Mutating a nanobody against a HigA family antidote protein

The target is an addiction module antidote protein of the HigA family from Rhodospirillales, possibly a single domain of it: MARMGRRMHPGRVLREEYMEPMRLDATGLAQALGVPPSQIAPVIEDQGPMTSDLALRLARCFRTSPQFWLGLQTAYDLATTQARFGAEIEARVQPLAA

The starting binder is a 125-residue nanobody: QVQLVESGGGSVQAGGSLRLSCVASGDTGDVYSVGWFRQAPGKEREGVAALWVIDGETYYADSVKGRFTVSLDNAKNTVYLQMNSLKPEDTALYYCAAGQGLRGRRDIFSSMDYWGQGTQVTVSA

This is the structural model for those sequences.
């Protein structure tokens, strides 16, 4: 099942497409978003999930939709989970009878 | 590493409709934008319609707004261009394009990395 747009963590997009071109570091971004740096750092480092609160703040800040940030996270998580556990899930979980 | 193959071009009279298709194959996981460009003889290639894969937000050249619709079936790696109310001025070679970067979303038409061979659309008066 080939699908577009599934490999980038939202942190990579945030760093490479927004922060770096604007010369914005984690502290500067946290100030712009109105949050402590500890709340944004996991996302910037590809370690934490994109929360709905952060997606709304980023959408406001960078004039995107919040669905853009959540969609990146969802696509990444599905691809990662499929690769790691997909075969096990298909073996253990059966479709219910229609 | 991404191949794009267009189909659906042809000849039609003014006022008619055509639907172009573009099948993407290869390593498409890093593709984040898709769209359509066109080039008429003696003119520069221009962006026609495009969308961002993640949220489906679409962009159109002013000359085609309200007449053309771009869409993506991501399960089939297929991009469509529905062209309605066609005019002789729409006559061109139409190219499918795909981009692997998200470039701040300011100009999607500047972010394309892969190109198809093109399909001819001819609109007669």
């Amino acid at each position: 099942m080939a699908r577009m747009g599934r490999r980038m963590h939202p942190g990579r997009v945030l760093r490479e497409e927004y922060m770096e071109p604007m010369r914005l570091d984690a502290t500067g971004l946290a100030q712009a978003l109105g949050v402590p740096p500890s709340q944004i750092a996991p996302v910037i480092e590809d370690q934490g999930p994109m929360t709905s609160d952060l997606a709304l703040r980023l959408a406001r800040c960078f004039r995107t939709s919040p669905q853009f940030w959540l969609g990146l996270q969802t696509a990444y998580d599905l691809a990662t989970t499929q690769a790691r556990f997909g075969a096990e899930i298909e073996a253990r979980v059966q479709p219910l009878a229609a | 590493q991404v191949q794009l193959v267009e189909s659906g071009g042809g000849s039609v009279q003014a006022g008619g409709s055509l639907r172009l298709s573009c099948v993407a194959s290869g390593d498409t996981g890093d593709v984040y934008s898709v769209g359509w460009f066109r080039q008429a003889p003696g003119k520069e290639r221009e962006g026609v319609a495009a969308l961002w894969v993640i949220d489906g937000e679409t962009y159109y050249a002013d000359s085609v707004k309200g007449r053309f619709t771009v869409s993506l079936d991501n399960a089939k790696n297929t991009v469509y261009l529905q062209m309605n109310s066609l005019k002789p001025e729409d006559t061109a070679l139409y190219y499918c394009a795909a981009g692997q970067g998200l470039r701040g979303r300011r100009d999607i038409f500047s972010s394309m990395d892969y190109w198809g061979q093109g399909t001819q659309v001819t609109v007669s008066a």

The site combines the target's N-terminal loop, around Met4 to Met8, with a helical surface bearing Val13, Glu17, Gln67, Phe68, Gly71 and Leu72. Of the nanobody's binding loops, CDR1 follows the N-terminal loop, CDR2 lies around target Phe68, and CDR3 reaches target Val13 and Glu17. Numbering is sequential along each chain and follows no antibody scheme. Every structure and effect on binding here is computed by a predictive model, not measured.

Round 1 pairs Gly29Glu in CDR1 with Gly101Leu in CDR3. Predicted affinity rises, and the double mutant becomes the parent sequence, the best design so far and the basis for further mutations. Glu29 keeps the glycine's backbone hydrogen bonds to target Gly5 and Arg6 and adds packing against Ala2 and Arg6, while Leu101 only grazes target Glu17. Binder Thr28 gains a hydrogen bond to the target's Ala2 backbone, and binder Asp27 loses its salt bridge to target Arg7. Neither mutation can be credited alone.

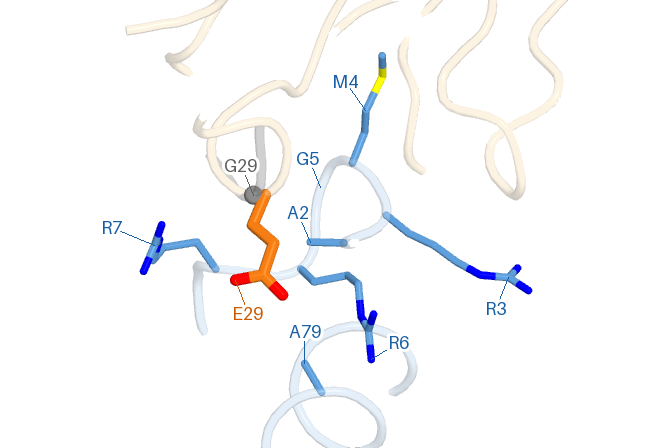
Gly29Glu is shown with the old residue in gray, the new side chain in orange and target residues, including Ala2 through Arg7, in blue. These views use one predicted model apiece and draw its polar contacts as dashes; some don't hold up in repeat predictions, and the text doesn't count them.

Round 2 tries Leu101Ile, and predicted affinity is about level. Either isomer makes only marginal contact with target Glu17, so moving the branch point probably changes little that the target encounters. Leu101 stays.

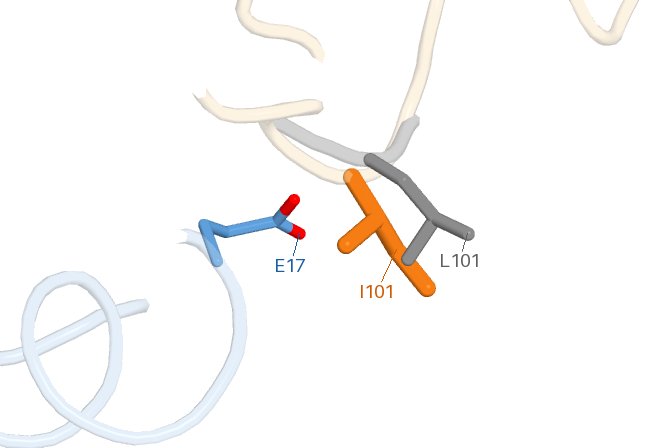
Leu101Ile is shown beside target Glu17.

In round 3, Trp52Asn in CDR2 outperforms the parent sequence in silico. The tryptophan has no consistent target contact, whereas the asparagine rests against target Phe68. In CDR3, packing against target Glu17 passes from Leu102 to Leu101. Shedding a bulky ring may let the loops settle more closely onto the helices. Asn52 is carried forward.

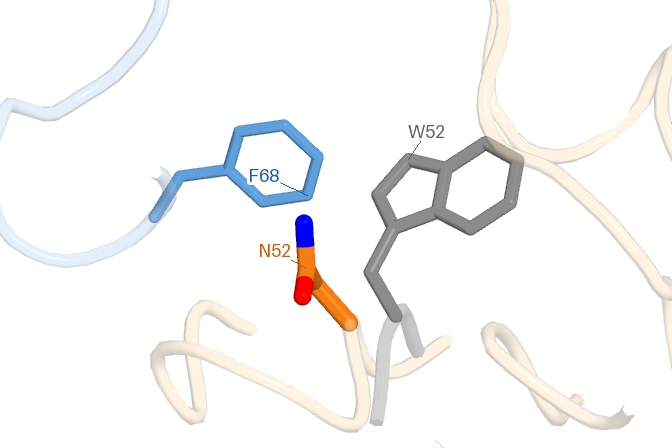
Trp52Asn is shown with target Phe68.

Round 4 makes Asp107Ala in CDR3, and predicted affinity falls sharply. The aspartate has no stable contact with the target, yet the mutant cannot be placed reliably. The contacts do not explain this, though a role in shaping CDR3 is possible. Asp107 is kept.

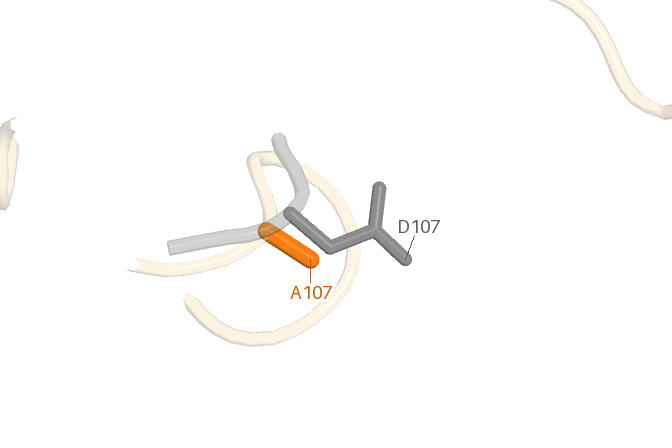
Asp107Ala is shown with no target residue near enough to draw.

Round 5 tests Val53Trp in CDR2, which is expected to be a much weaker binder and is dropped. Val53 sits against target Met4, as do binder Val31, Val34 and framework Leu72. With tryptophan, no dependable bound arrangement emerges. The large indole plausibly crowds the hydrophobic pocket that receives the methionine.

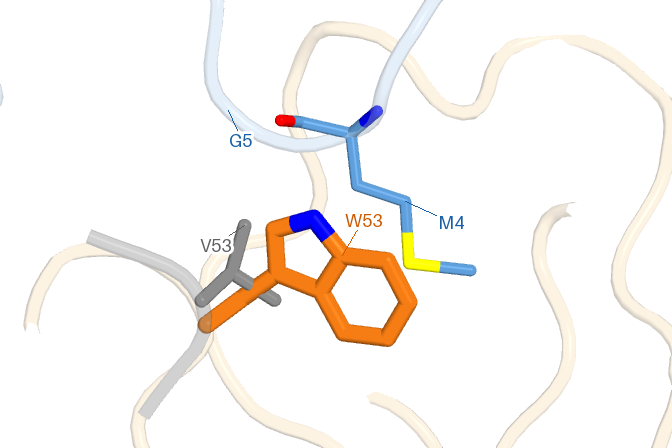
Val53Trp appears next to target Met4 and Gly5.

In round 6, Ile54Thr in CDR2 underperforms by a wide margin in silico. Isoleucine contacts target Gly5, Phe68, Gly71 and Leu72. Threonine holds the helical contacts but loses Gly5, and new packing between binder Asp30 and target Arg7 does not make up the difference. A smaller side chain with a hydroxyl likely suits this nonpolar patch poorly. Ile54 remains.

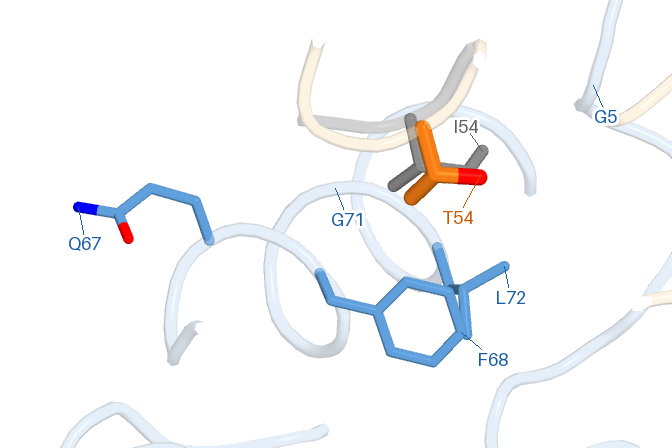
Ile54Thr is drawn among target Gly5, Gln67, Phe68, Gly71 and Leu72.

Round 7 combines Val31Ile in CDR1 with Asn52Trp in CDR2. Predicted affinity falls, and neither is kept. Ile31 preserves the valine's contact with target Met4 and its backbone hydrogen bond to Gly5, while Trp52 gives up target Phe68. Undoing round 3 could account for the loss, leaving the effect of Val31Ile unresolved.

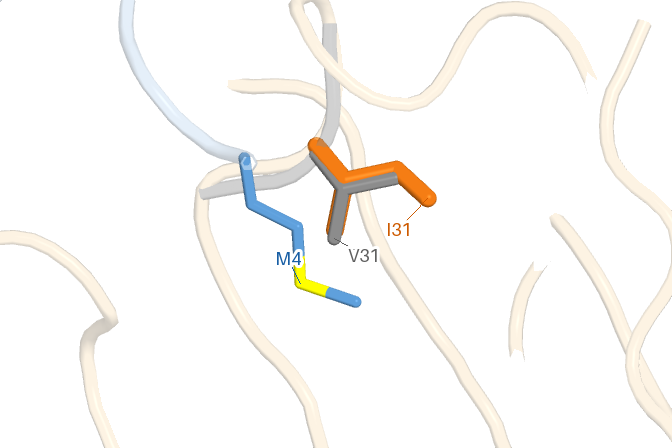
Val31Ile is shown beside target Met4.

Round 8 introduces Leu101Lys, giving what is expected to be a weaker binder. In the current parent sequence, Leu101 lies against target Met8 and Glu17. Lysine retains only Glu17 and forms no salt bridge despite the opposite charge. A nonpolar side chain seems more useful here, so leucine stays.

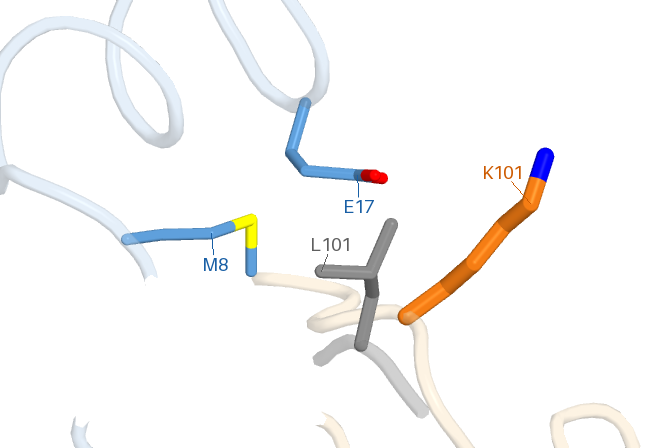
Leu101Lys appears with target Met8 and Glu17.

With Gly104Trp in CDR3, round 9 leaves predicted affinity essentially unchanged. Glycine skims target Glu17, Tyr18 and Phe62, and tryptophan lies against target Tyr18 and Met22. The added packing brings no net benefit, perhaps because fitting the ring costs the loop as much as it gains. The parent sequence keeps Gly104.

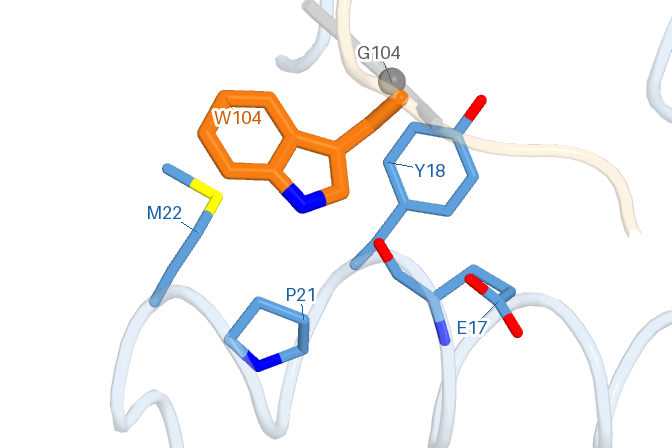
Gly104Trp is drawn with target Glu17, Tyr18, Pro21 and Met22.

Round 10 makes Tyr32Gly in CDR1, and predicted affinity falls steeply. The tyrosine fits against target Gly5, Met8 and Leu72 and hydrogen bonds to the backbone of Arg7 and Met8. The glycine mutant has no well-defined position on the target, which suggests that this side chain anchors the binder across both loop and helix. Tyr32 is retained.

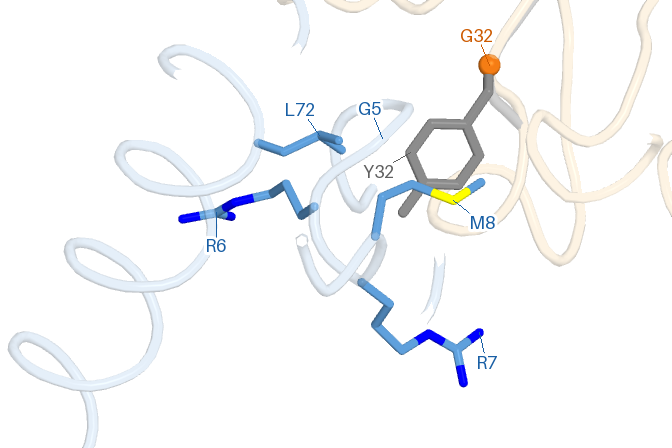
Tyr32Gly is shown with target Gly5 through Met8 and Leu72.

In round 11, Asp30Gly in CDR1 underperforms in silico and is set aside. The aspartate's salt bridge to target Arg7 gives way to a faint contact, and binder Glu29 also loses its packing and salt bridge with that arginine. Binder Asp27 pairs with it instead, apparently an inadequate substitute.

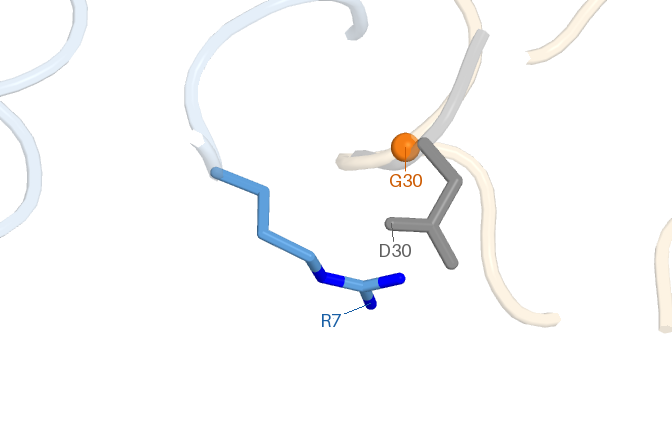
Asp30Gly appears beside target Arg7.

Round 12 tries Leu102Ala in CDR3, and the mutant is expected to be a stronger binder. By now the leucine only brushes target Glu17 and Phe68. Alanine nestles against target Val13 and Phe68, and its backbone hydrogen bonds to Glu17, while binder Arg103 gains packing with target Tyr18. The shorter side chain probably lets the loop draw closer. Ala102 joins the parent sequence.

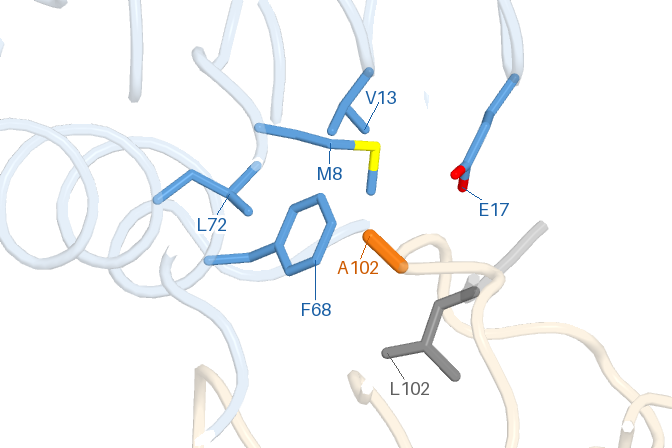
Leu102Ala is drawn among target Met8, Val13, Glu17, Phe68 and Leu72.

Round 13 changes the next residue, Arg103Gly, and predicted affinity rises. The arginine's packing with target Glu17 and Tyr18 disappears, as does its hydrogen bond to the Glu17 backbone. The bond from the binder's own backbone to Glu17 survives, and the backbone of binder Gly104 now bonds to target Tyr18. Glycine's flexibility may help the main chain meet these polar partners. Gly103 is adopted.

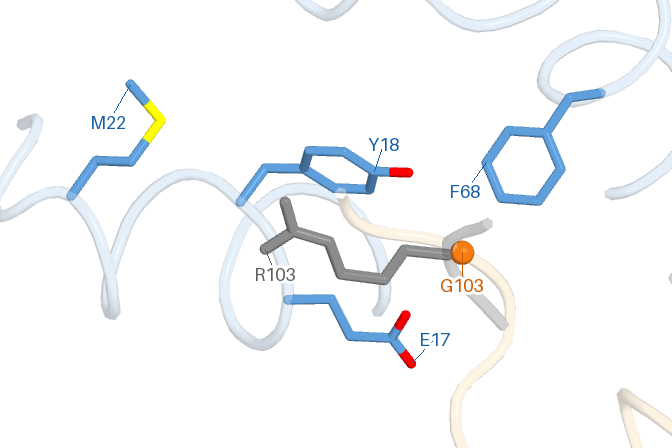
Arg103Gly is shown with target Glu17, Tyr18, Met22 and Phe68.

Round 14 tests Asp30His, expected to be a weaker binder. Histidine touches target Arg7 without replacing the salt bridge. Binder Glu29 loses its backbone hydrogen bond to that arginine, although binder Gly103 gains one to target Tyr18. Together with Asp30Gly, this points to a preference for negative charge, and Asp30 stays.

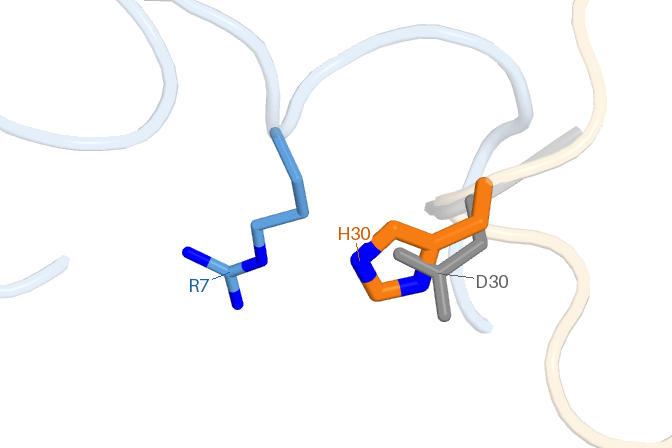
Asp30His is drawn next to target Arg7.

In round 15, Gly104Met performs on a par with the parent sequence in silico and is not adopted. The backbone hydrogen bond to target Tyr18 fades to a glancing contact, while binder Arg105 comes to rest against that tyrosine, possibly offsetting the loss. As with tryptophan, extra bulk is tolerated without benefit.

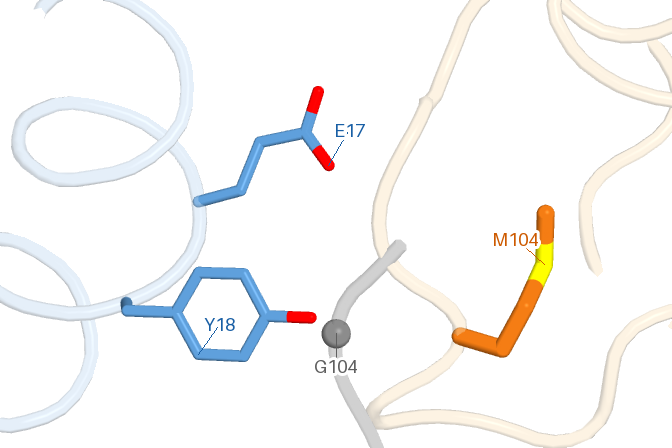
Gly104Met appears with target Glu17 and Tyr18.

Round 16 makes Glu29Pro, and predicted affinity hardly moves. Proline loses the salt bridges to target Arg6 and Arg7, but keeps the Ala2 contact and the backbone hydrogen bonds to Gly5, Arg6 and Arg7, and adds packing against Arg7. Main-chain pairing therefore seems to matter more than charge at this position. Glu29 remains.

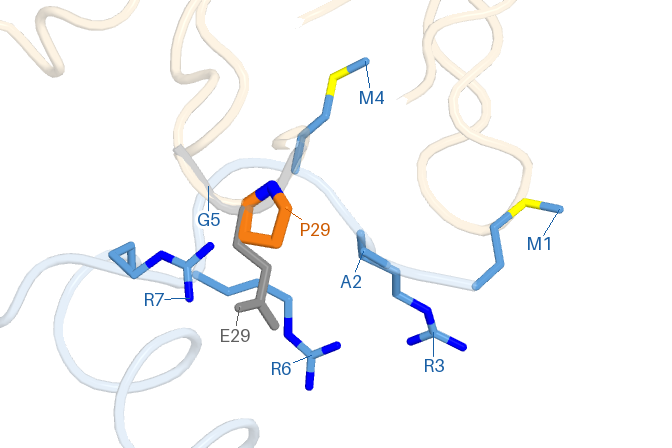
Glu29Pro is shown along target Met1 through Arg7.

Round 17 combines Thr28Ser in CDR1 with Asp55Phe in CDR2. The pair underperforms severely in silico and is discarded. In the parent sequence, Thr28 hydrogen bonds to the target's Ala2 backbone, while Asp55 hydrogen bonds to target Ser65 and lies against Gln67 and Phe68. The mutant yields no trustworthy complex. Serine retains a hydroxyl whereas phenylalanine cannot replace the aspartate's hydrogen bond, making Asp55Phe the likelier cause, but neither is tested alone.

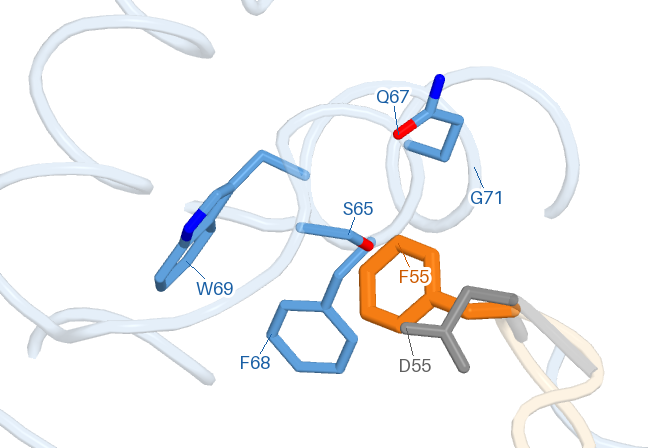
Asp55Phe, with the variant laid onto the earlier design's pose, is shown near target Ser65, Gln67, Phe68, Trp69 and Gly71.

Round 18 tries Ile54His, which is expected to be a far weaker binder. The isoleucine's fit against target Gly5, Phe68, Gly71 and Leu72 gives way to an uncertain placement of the whole nanobody. Like threonine, histidine brings polarity and a different shape to a patch that appears to prefer an aliphatic group. Ile54 is kept.

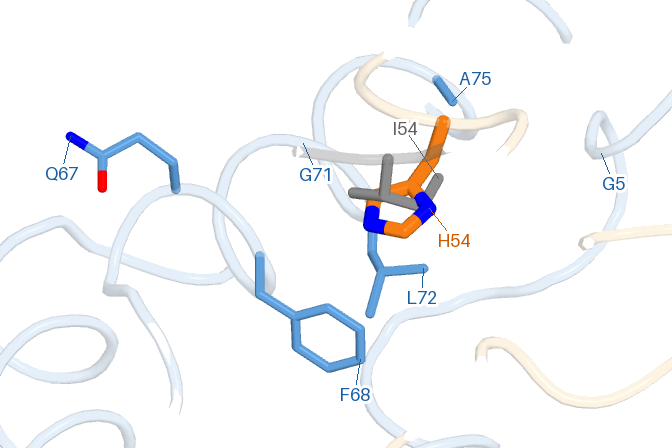
Ile54His is drawn among target Gly5, Gln67, Phe68, Gly71, Leu72 and Ala75.

Round 19 pairs Tyr32Val with Asn52Ser. Predicted affinity falls a long way, and both are rejected. No convincing bound structure results. Tyr32 had supplied packing and hydrogen bonds around target Met8, whereas Asn52 by now makes only slight contact with target Phe68. Losing the tyrosine is the more plausible cause given round 10, though Asn52Ser may contribute.

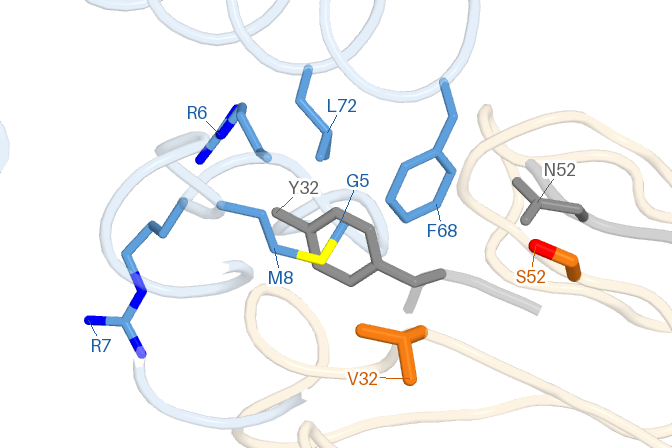
Tyr32Val and Asn52Ser appear with target Gly5 through Met8, Phe68 and Leu72.

The best design overall is the parent sequence from round 13, carrying Gly29Glu, Trp52Asn, Gly101Leu, Leu102Ala and Arg103Gly. It is expected to be a much stronger binder than the starting nanobody, and its interface is predicted with confidence.

Its sequence is: QVQLVESGGGSVQAGGSLRLSCVASGDTEDVYSVGWFRQAPGKEREGVAALNVIDGETYYADSVKGRFTVSLDNAKNTVYLQMNSLKPEDTALYYCAAGQLAGGRRDIFSSMDYWGQGTQVTVSA

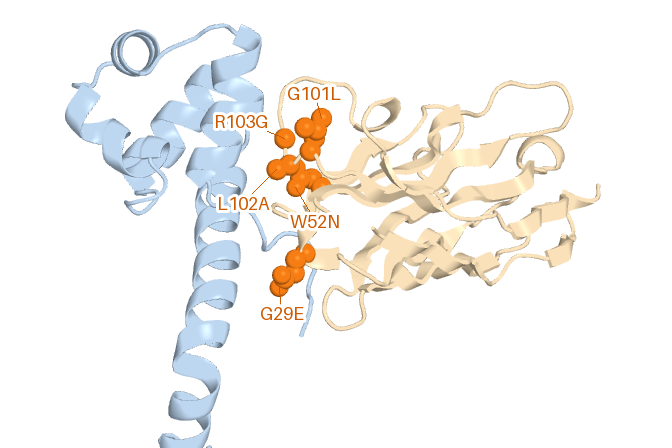
The whole final complex is shown with the target in pale blue, the binder in pale orange and the side chains that differ from the start as orange spheres.

The predictions favor a binder that holds the target's N-terminal loop and neighboring helices together. At the center they favor tyrosine at binder position 32, offering both a ring and hydrogen bonding, and isoleucine at 54 against target Phe68, Gly71 and Leu72. Binder Val31, Val34, Val53, Leu72 and Asn74 enclose target Met4. Along CDR1, position 30 does best with an acidic side chain for target Arg7, while 29 accepts glutamate or proline with its backbone pairing intact. Binder Thr28 and Asp55 supply hydrogen bonds worth preserving, although their separate importance is unknown.

Elsewhere, smaller residues often do better in silico: asparagine over tryptophan at 52, and alanine and glycine at 102 and 103, where the CDR3 backbone meets target Glu17 and Tyr18. Position 101 suits leucine or isoleucine, and bulk at 104 adds nothing. The predictions argue against shrinking Tyr32, putting polar residues at 54, crowding 53 with a large ring, removing the charge at 30 or placing lysine at 101. They also favor keeping binder Asp107, even though it makes no lasting contact with the target.